# A two-helix minibinder against FliJ

The target was the flagellar export protein FliJ from Bacillaceae: MSFRYTLQKVLEIKEKDKQEKQQMYITATQTFEETATQLYNLLKRKEEIESDYRTKLEKGIVVFELQRHQSVMSGLQRNIEEQQFKTNVAREQMVQTQDVLTKSSIDVKTFEIMKERKYEQYLFEEKAKENQFMDEISVQLYVNRNKVRA

The starting design was a 91-residue minibinder: MSSRRRRRRRRRRRALREFQREFGEAFKRFEKEFSKLTSKALRALKAAASSGSSSSRERAERAVDEQFEEAEKFEEEVKRLRREFRRELRR

Backbone model:
């Protein structure tokens, strides 16, 4: 058991970095999903209020009801715009954390492949040493068995 | 207790500090260059996935090869620093 990968500690550092970036991506994805869901709910509420208002117009509407609808819709539209901005920011953060995670994953994979190649080279060299040693012993045993005077 | 043993201890501590300093500097240089190569490899891999052309795949392969070359250069530097450290410990 003597295989030692020179950069093993660097690989471990890169693995830990990848795990941290993965958690950041998971968190950013959750935030995007939450903000997008809230935006959908606001848009759905807007559609419901507009539909209800359209029905009241068919039955006749007084000035007071028109003014109330305009006030509610103005406030809702501001909330939609704020939520749209939050959703866009969360989406951009999710994309950024995904890119960072992909880069850290490439780093880990590169070191893993390098380590695998070094280990395969080590096994090949150890097998060659074993074969050379066994060949030398076999020759010595043959020579000793064939000595007339022993 | 002996002055010879105390001088040997001091030399070994200095050797360890020098190794740590040189490794830290080598690692910082490696991280800076390797980060650039990772970004290059990611861009080339994305281009190859989009295009599918043999030339775009060849560019991606060269970008990945550059990463391996930089990592191998760093490995050789680490081996050199270890040899210097071991030599100082034997003095």
């Amino acid at each position: 058991m003597s295989f030692r990968y020179t950069l093993q500690k660097v690989l471990e550092i890169k693995e830990k970095d990848k795990q941290e970036k993965q958690q950041m991506y998971i968190t950013a994805t959750q935030t995007f999903e939450e903000t997008a869901t809230q935006l959908y709910n606001l848009l759905k509420r807007k559609e419901e209020i507009e539909s209800d208002y359209r029905t009241k117009l068919e039955k006749g509407i007084v000035v007071f009801e028109l003014q109330r609808h305009q006030s509610v819709m103005s406030g809702l539209q501001r909330n939609i715009e704020e939520q749209q901005f939050k959703t866009n920011v969360a989406r951009e953060q999710m994309v950024q954390t995904q890119d960072v995670l992909t880069k850290s994953s490439i780093d880990v994979k590169t070191f893993e492949i390098m380590k695998e190649r070094k280990y395969e080279q080590y096994l090949f060299e150890e097998k060659a040493k074993e074969n050379q040693f066994m060949d030398e012993i076999s020759v010595q045993l043959y020579v000793n068995r064939n000595k007339v005077r022993a | 207790m002996s002055s010879r043993r105390r001088r040997r201890r001091r030399r070994r501590r200095r050797a360890l500090r020098e190794f740590q300093r040189e490794f830290g500097e080598a690692f910082k240089r490696f991280e800076k260059e390797f980060s650039k190569l990772t970004s290059k490899a990611l861009r080339a891999l994305k281009a190859a996935a989009s295009s599918g052309s043999s030339s775009s795949r060849e560019r991606a392969e060269r970008a990945v090869d550059e990463q391996f070359e930089e990592a191998e250069k760093f490995e050789e530097e680490v081996k050199r620093l270890r040899r210097e450290f071991r030599r100082e410990l034997r003095r």

The site joined the target's N-terminal loop (T6, L7) and the helix after it (V10, K14) to a helical stretch from D99 to K118. The binder lay against it with two helices. All structures and outcomes here were computed, and none was tested experimentally.

Each step made one or more swaps in the template, meaning the best design up to that point. Swapped residues always belong to the binder.

## Along helix 2

The first swap was F68Y, in helix 2, where the phenylalanine packed against target T110, I113 and R117. This binder was predicted to bind far more weakly than the template. No reliable pose emerged. Tyrosine adds only a hydroxyl, so that polar group may have been hard to accommodate on this partly hydrophobic patch.

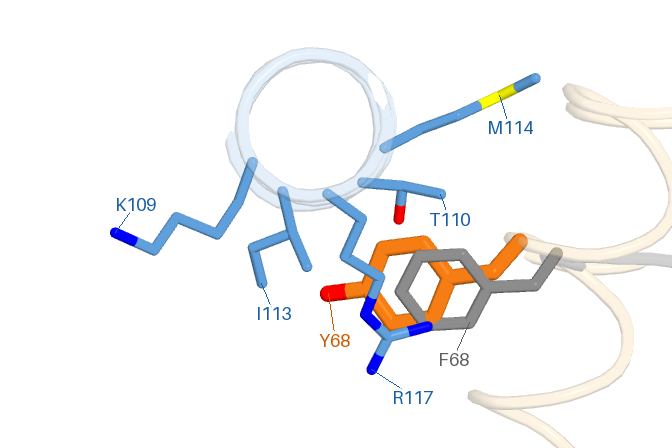
F68Y overlaid on the template's pose near target T110, I113 and R117, with the old side chain gray, the new one orange and target residues blue. These views use one predicted model apiece and draw its polar contacts as dashes; the discussion ignores those that don't recur across predictions.

Next came K79Q, replacing a lysine that rested against target T6. The change hurt predicted binding badly and left the complex uncertain. Glutamine is shorter and uncharged, but the lysine's modest contact did not explain so large a loss.

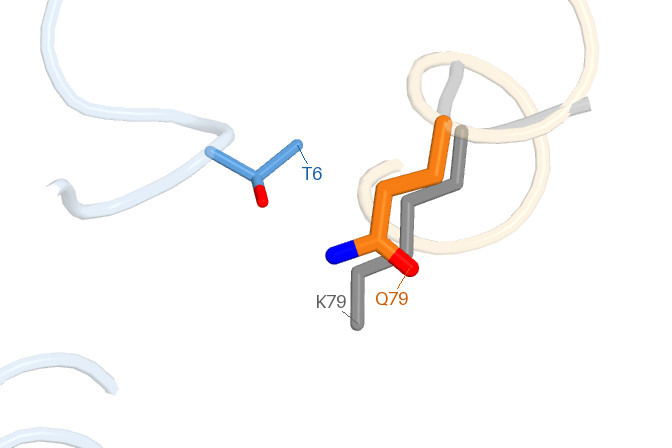
K79Q overlaid on the template's pose beside target T6.

E75I removed a glutamate that hydrogen-bonded to target T6, packed against T6, L7 and M114, and formed a salt bridge with K118. Following this swap, the target was expected to be bound far worse than by the template. The binder could not be placed with confidence. Isoleucine offers packing surface but no carboxylate, which suggested that the polar interactions mattered.

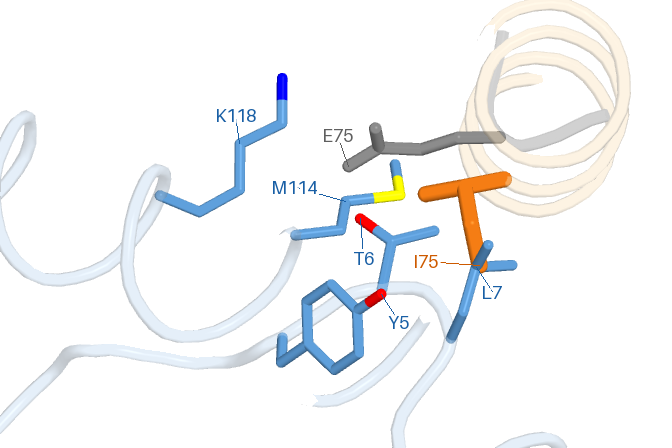
E75I overlaid on the template's pose among target T6, L7, M114 and K118.

F74L and E75K together changed the ring lying on target L7 and that same glutamate. Modelled binding was much weaker than the template's, without a dependable pose. A lysine facing target K118 would plausibly be repelled, though this step could not separate that effect from the loss of the ring.

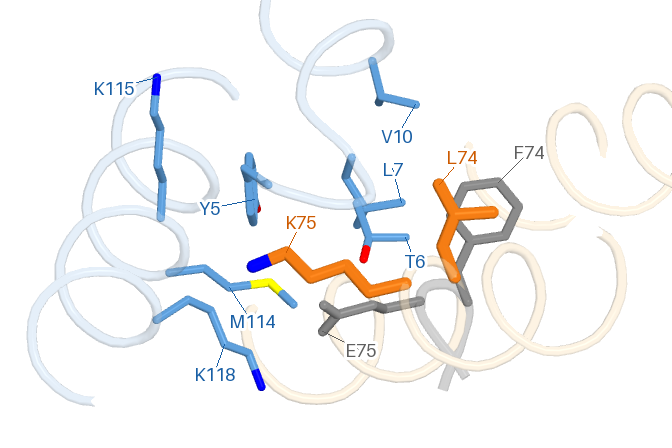
F74L and E75K overlaid on the template's pose near target T6, L7, V10 and K118.

## Helix 1 and the contact with target K118

E31D and S39D both lay in helix 1, where E31 formed a salt bridge with target K14 and S39 only grazed K103. The pair was neutral for predicted binding, so the template stayed. D31 kept the bridge to K14, and D39 made a new one to K103. Exposed salt bridges often add little because they compete with water; alternatively, the swaps may have offset each other.

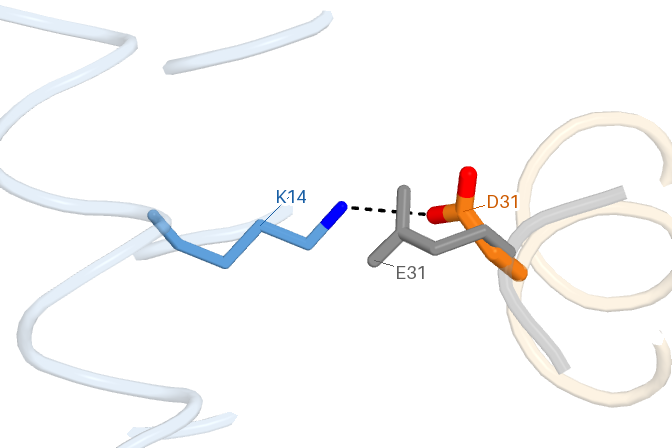
E31D beside target K14.

F34P and E75A replaced a helix 1 ring packed against target D107, T110 and F111, along with the helix 2 glutamate paired with K118. Afterwards the target was expected to be held far less well, and no convincing pose was found. Proline disrupts helices and alanine cannot form a salt bridge, so either could have been responsible.

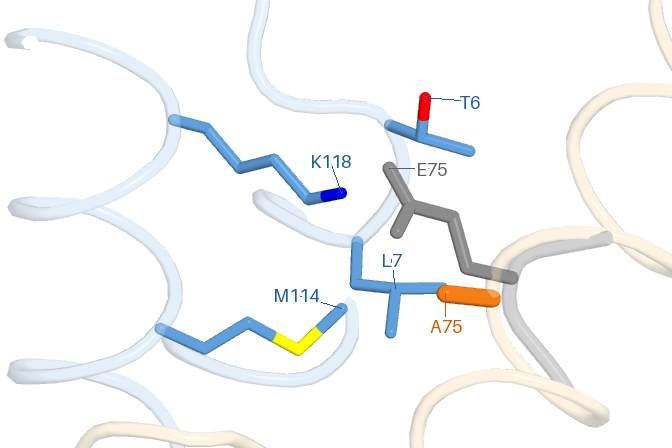
E75A overlaid on the template's pose near target T6, L7, M114 and K118.

L42N and K46D came further along helix 1. The leucine packed against target K103 and I106, and the lysine paired with D99. This binder was computed to bind much more weakly than the template, with its placement unresolved. Asparagine put a polar group on a nonpolar contact, while aspartate brought like charges together. Both were plausible costs.

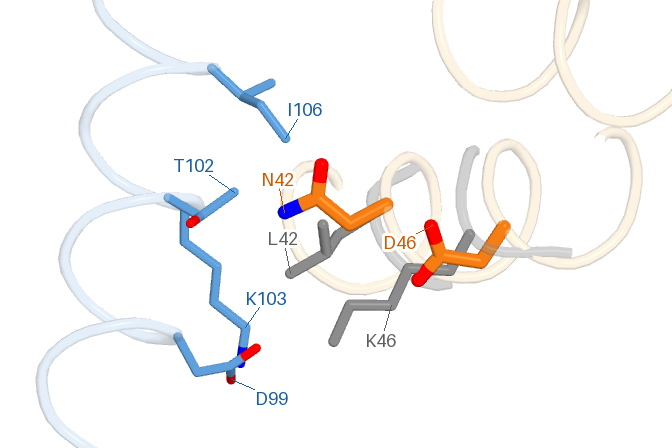
L42N and K46D overlaid on the template's pose near target D99, K103 and I106.

L45V shortened a helix 1 leucine that only brushed target I106. The change hurt predicted binding, and the resulting pose was unreliable. So light a contact hardly explained the loss, although valine's poorer fit to helices may have contributed.

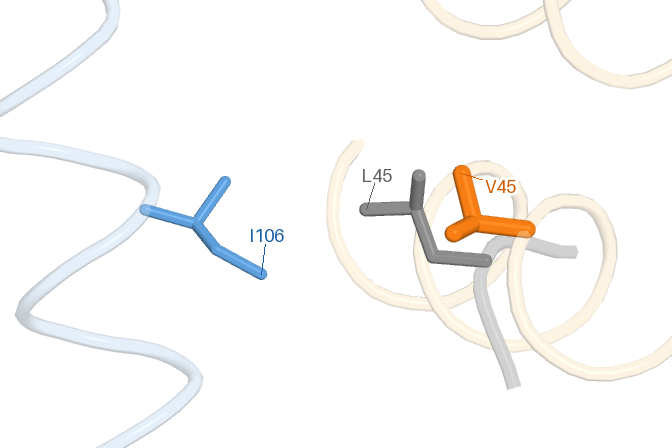
L45V beside target I106.

E75S returned to the glutamate lying between target T6 and K118. With serine there, the target was expected to be bound far worse, again without a trustworthy pose. Serine is polar but short and uncharged. Taken with the isoleucine result, this suggested a need for reach and negative charge.

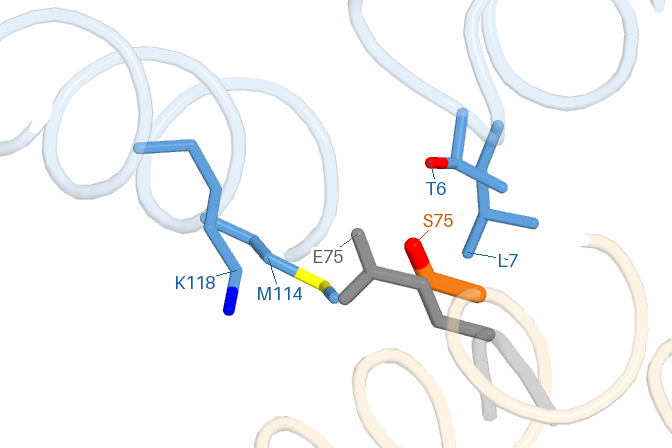
E75S overlaid on the template's pose among target T6, L7, M114 and K118.

## The target helix from D99 to K118

L42F put an aromatic ring in place of the leucine on target K103 and I106. This binder was predicted to bind far more strongly and became the template. F42 kept those contacts and extended to target D99 and T102, while binder K46 lost its salt bridge to D99. Broader packing probably outweighed that loss: even charged residues have carbon-rich stems on which a ring can rest.

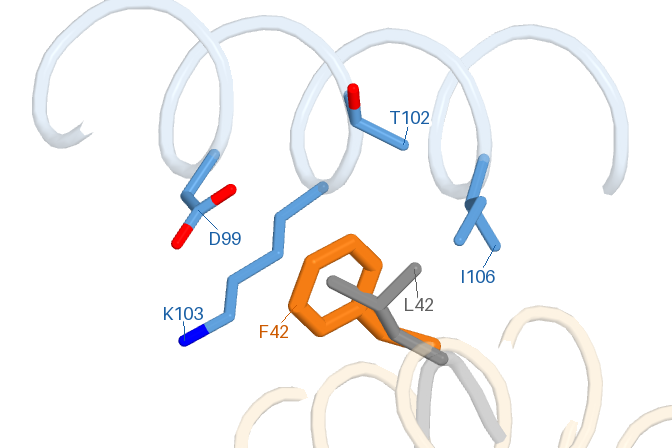
L42F against target D99, T102, K103 and I106.

F68L changed the ring that, in the new template, touched target T110, I113, M114 and R117. The swap was neutral for modelled binding and was not kept. Leucine retained all but the R117 contact, and binder Q67 now packed against T110. Set beside the tyrosine result, this suggested that nonpolar character mattered more here than an aromatic ring.

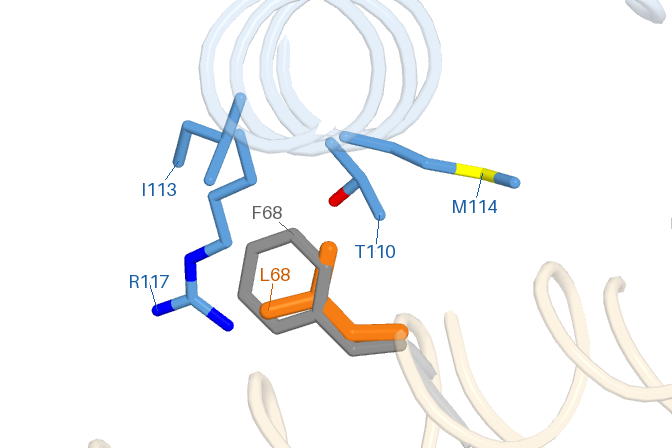
F68L near target T110, I113, M114 and R117.

R17A was then combined with F68L, changing a helix 1 arginine without steady target contact as well as the ring at 68. The target was expected to be bound about as well as by the template, which stayed. A17 made no lasting contact either, and L68 and Q67 packed as in the previous step. The arginine apparently contributed little.

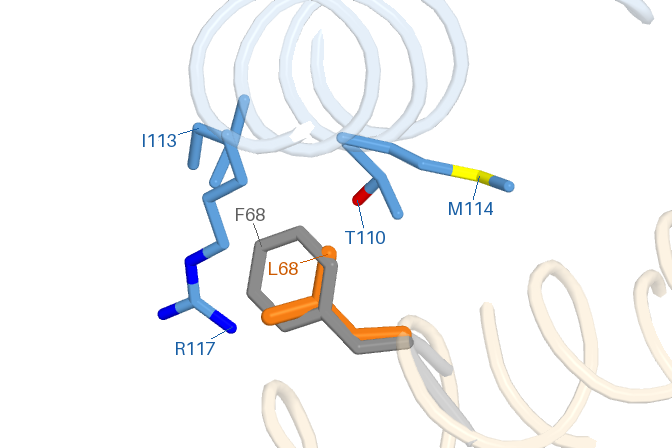
F68L, made here with R17A, near target T110, I113, M114 and R117.

T38E and F42Q altered neighbouring turns of helix 1. T38 packed against target K103, I106 and D107 and hydrogen-bonded to D107, while F42 covered the adjoining patch. Predicted binding was far weaker than the template's, and no pose was dependable. Glutamate may have been repelled by D107, and glutamine gave up the ring's packing, but their shares could not be separated.

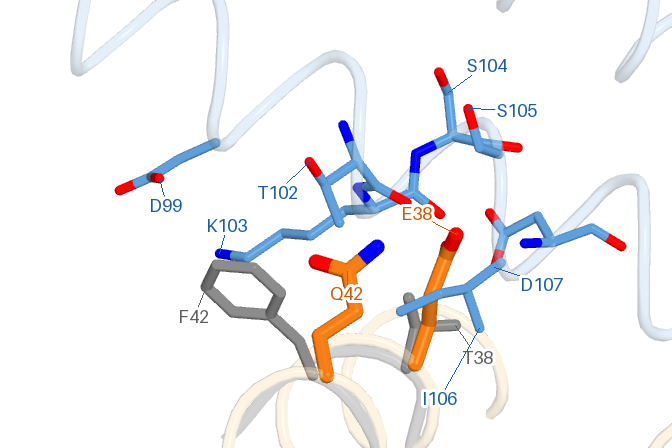
T38E and F42Q overlaid on the template's pose near target D99, K103, I106 and D107.

E75K was now tried alone, on a glutamate that still packed against target T6, L7 and M114 and paired with K118. The change severely hurt computed binding and left the pose uncertain. This template lacked the hydrogen bond from E75 to T6, so turning attraction to K118 into repulsion was the likelier cause.

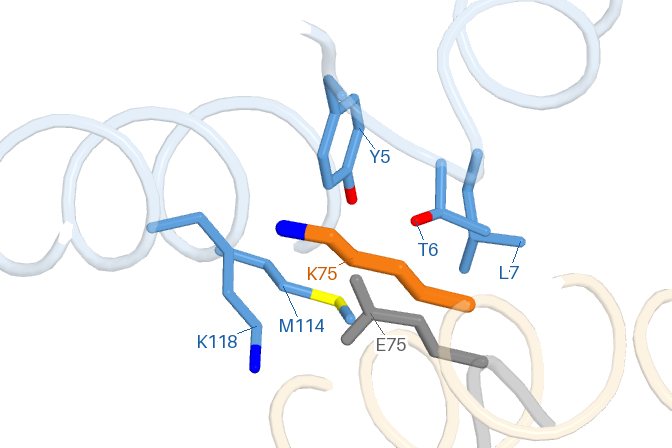
E75K overlaid on the template's pose among target T6, L7, M114 and K118.

F42D replaced the ring spanning target D99, T102, K103 and I106. Following this swap, the target was expected to be bound far worse, and no clear pose emerged. Although K103 offered a positive charge, aspartate probably lost too much nonpolar packing and sat unfavorably near D99.

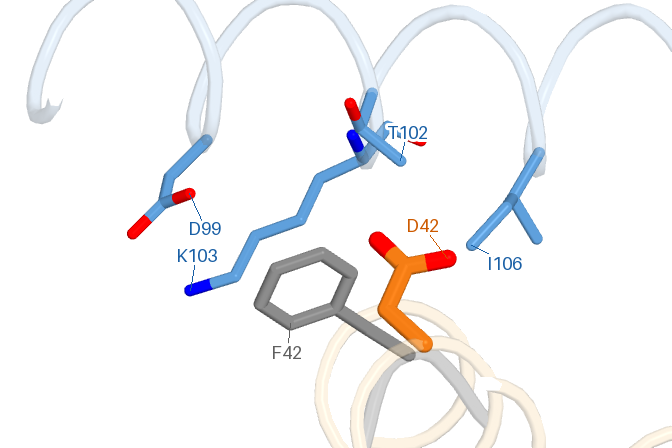
F42D overlaid on the template's pose near target D99, T102, K103 and I106.

## Both ends of the interface

S39D and R82E changed a helix 1 serine that grazed target K103 and a helix 2 arginine that grazed T6. This binder was predicted to bind more strongly and became the template. D39 formed a salt bridge with K103, and E82 formed one with target R4. Matching these positive charges likely helped. Neither swap was tested alone, however, and S39D had earlier been part of a neutral pair.

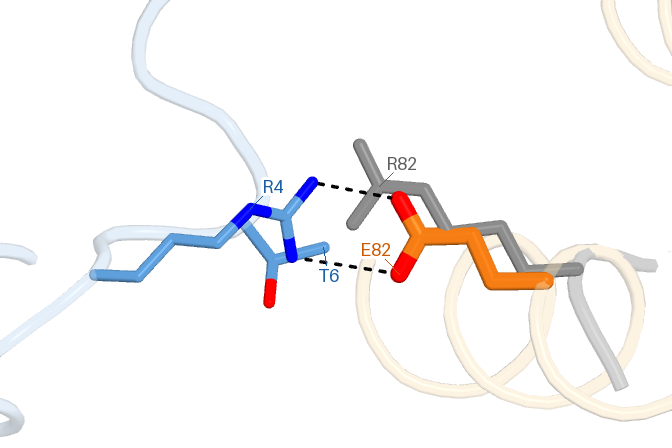
R82E near target R4 and T6.

F30Q and F42V removed two helix 1 rings, one on target F111 and the other on the patch from D99 to I106. The pair hurt modelled binding. Q30 only skimmed K14 and F111, and V42 barely reached I106.

Other contacts shifted too. Binder T38 traded packing on D107 for I106, while A71 met target F111 and F74 met V10. Binder L45 left I106, and Q67 lost a hydrogen bond to T110. The rearrangement apparently did not make up for the missing rings.

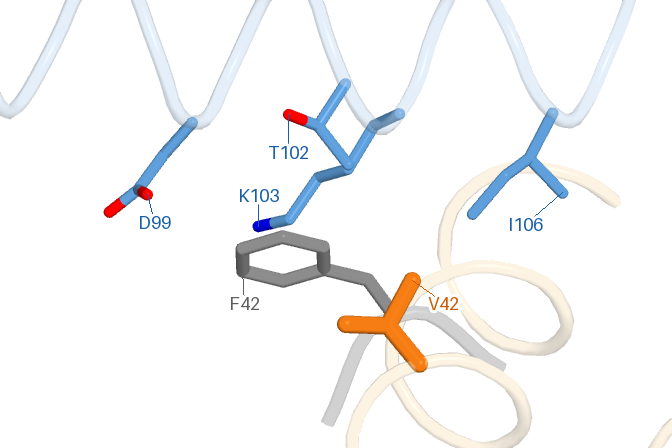
F42V near target D99, T102, K103 and I106.

F27Y and R91A changed a helix 1 ring on target V10 and the binder's terminal arginine, which had no steady contact. The target was expected to be bound about as well as by the template, so neither was kept. Y27 still packed against V10, and A91 stayed uninvolved. There seemed to be room for a hydroxyl here, unlike at position 68.

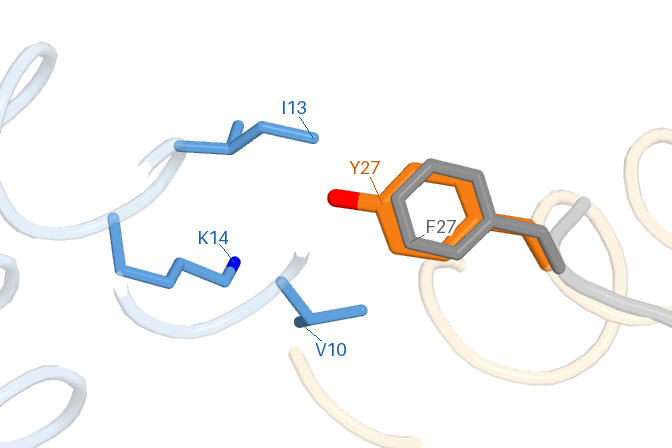
F27Y near target V10, I13 and K14.

## The whole interface

The best design carried S39D, L42F and R82E, had a confidently modelled interface, and was predicted to bind far better than the start: MSSRRRRRRRRRRRALREFQREFGEAFKRFEKEFSKLTDKAFRALKAAASSGSSSSRERAERAVDEQFEEAEKFEEEVKRLEREFRRELRR

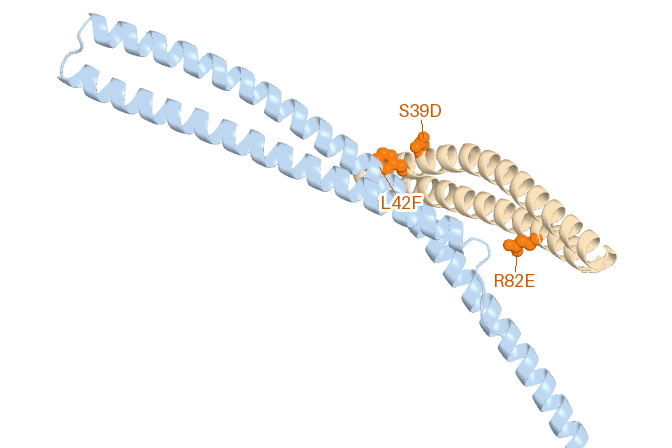
The final complex, with the target pale blue, the binder pale orange and the side chains that differ from the start as orange spheres.

The predictions favored a broad nonpolar side chain at binder position 42, with phenylalanine covering target D99, T102, K103 and I106. They also favored glutamate at 75, facing target K118, and phenylalanine or leucine at 68, against T110 and I113. L45 and K79 were worth keeping despite their modest contacts.

Binder F30, F34, T38 and F74 supplied further packing, though they were changed only in pairs and their separate contributions remained uncertain. Position 27 appeared to accept either phenylalanine or tyrosine. Around this core, the predictions favored acids at 39 and 82, taken together, opposite target K103 and R4, while either acid at 31 could pair with K14.

The changes to avoid, by these predictions, were small or polar residues at 42, tyrosine at 68, loss of the glutamate at 75 and, on general chemical grounds as well, proline within helix 1.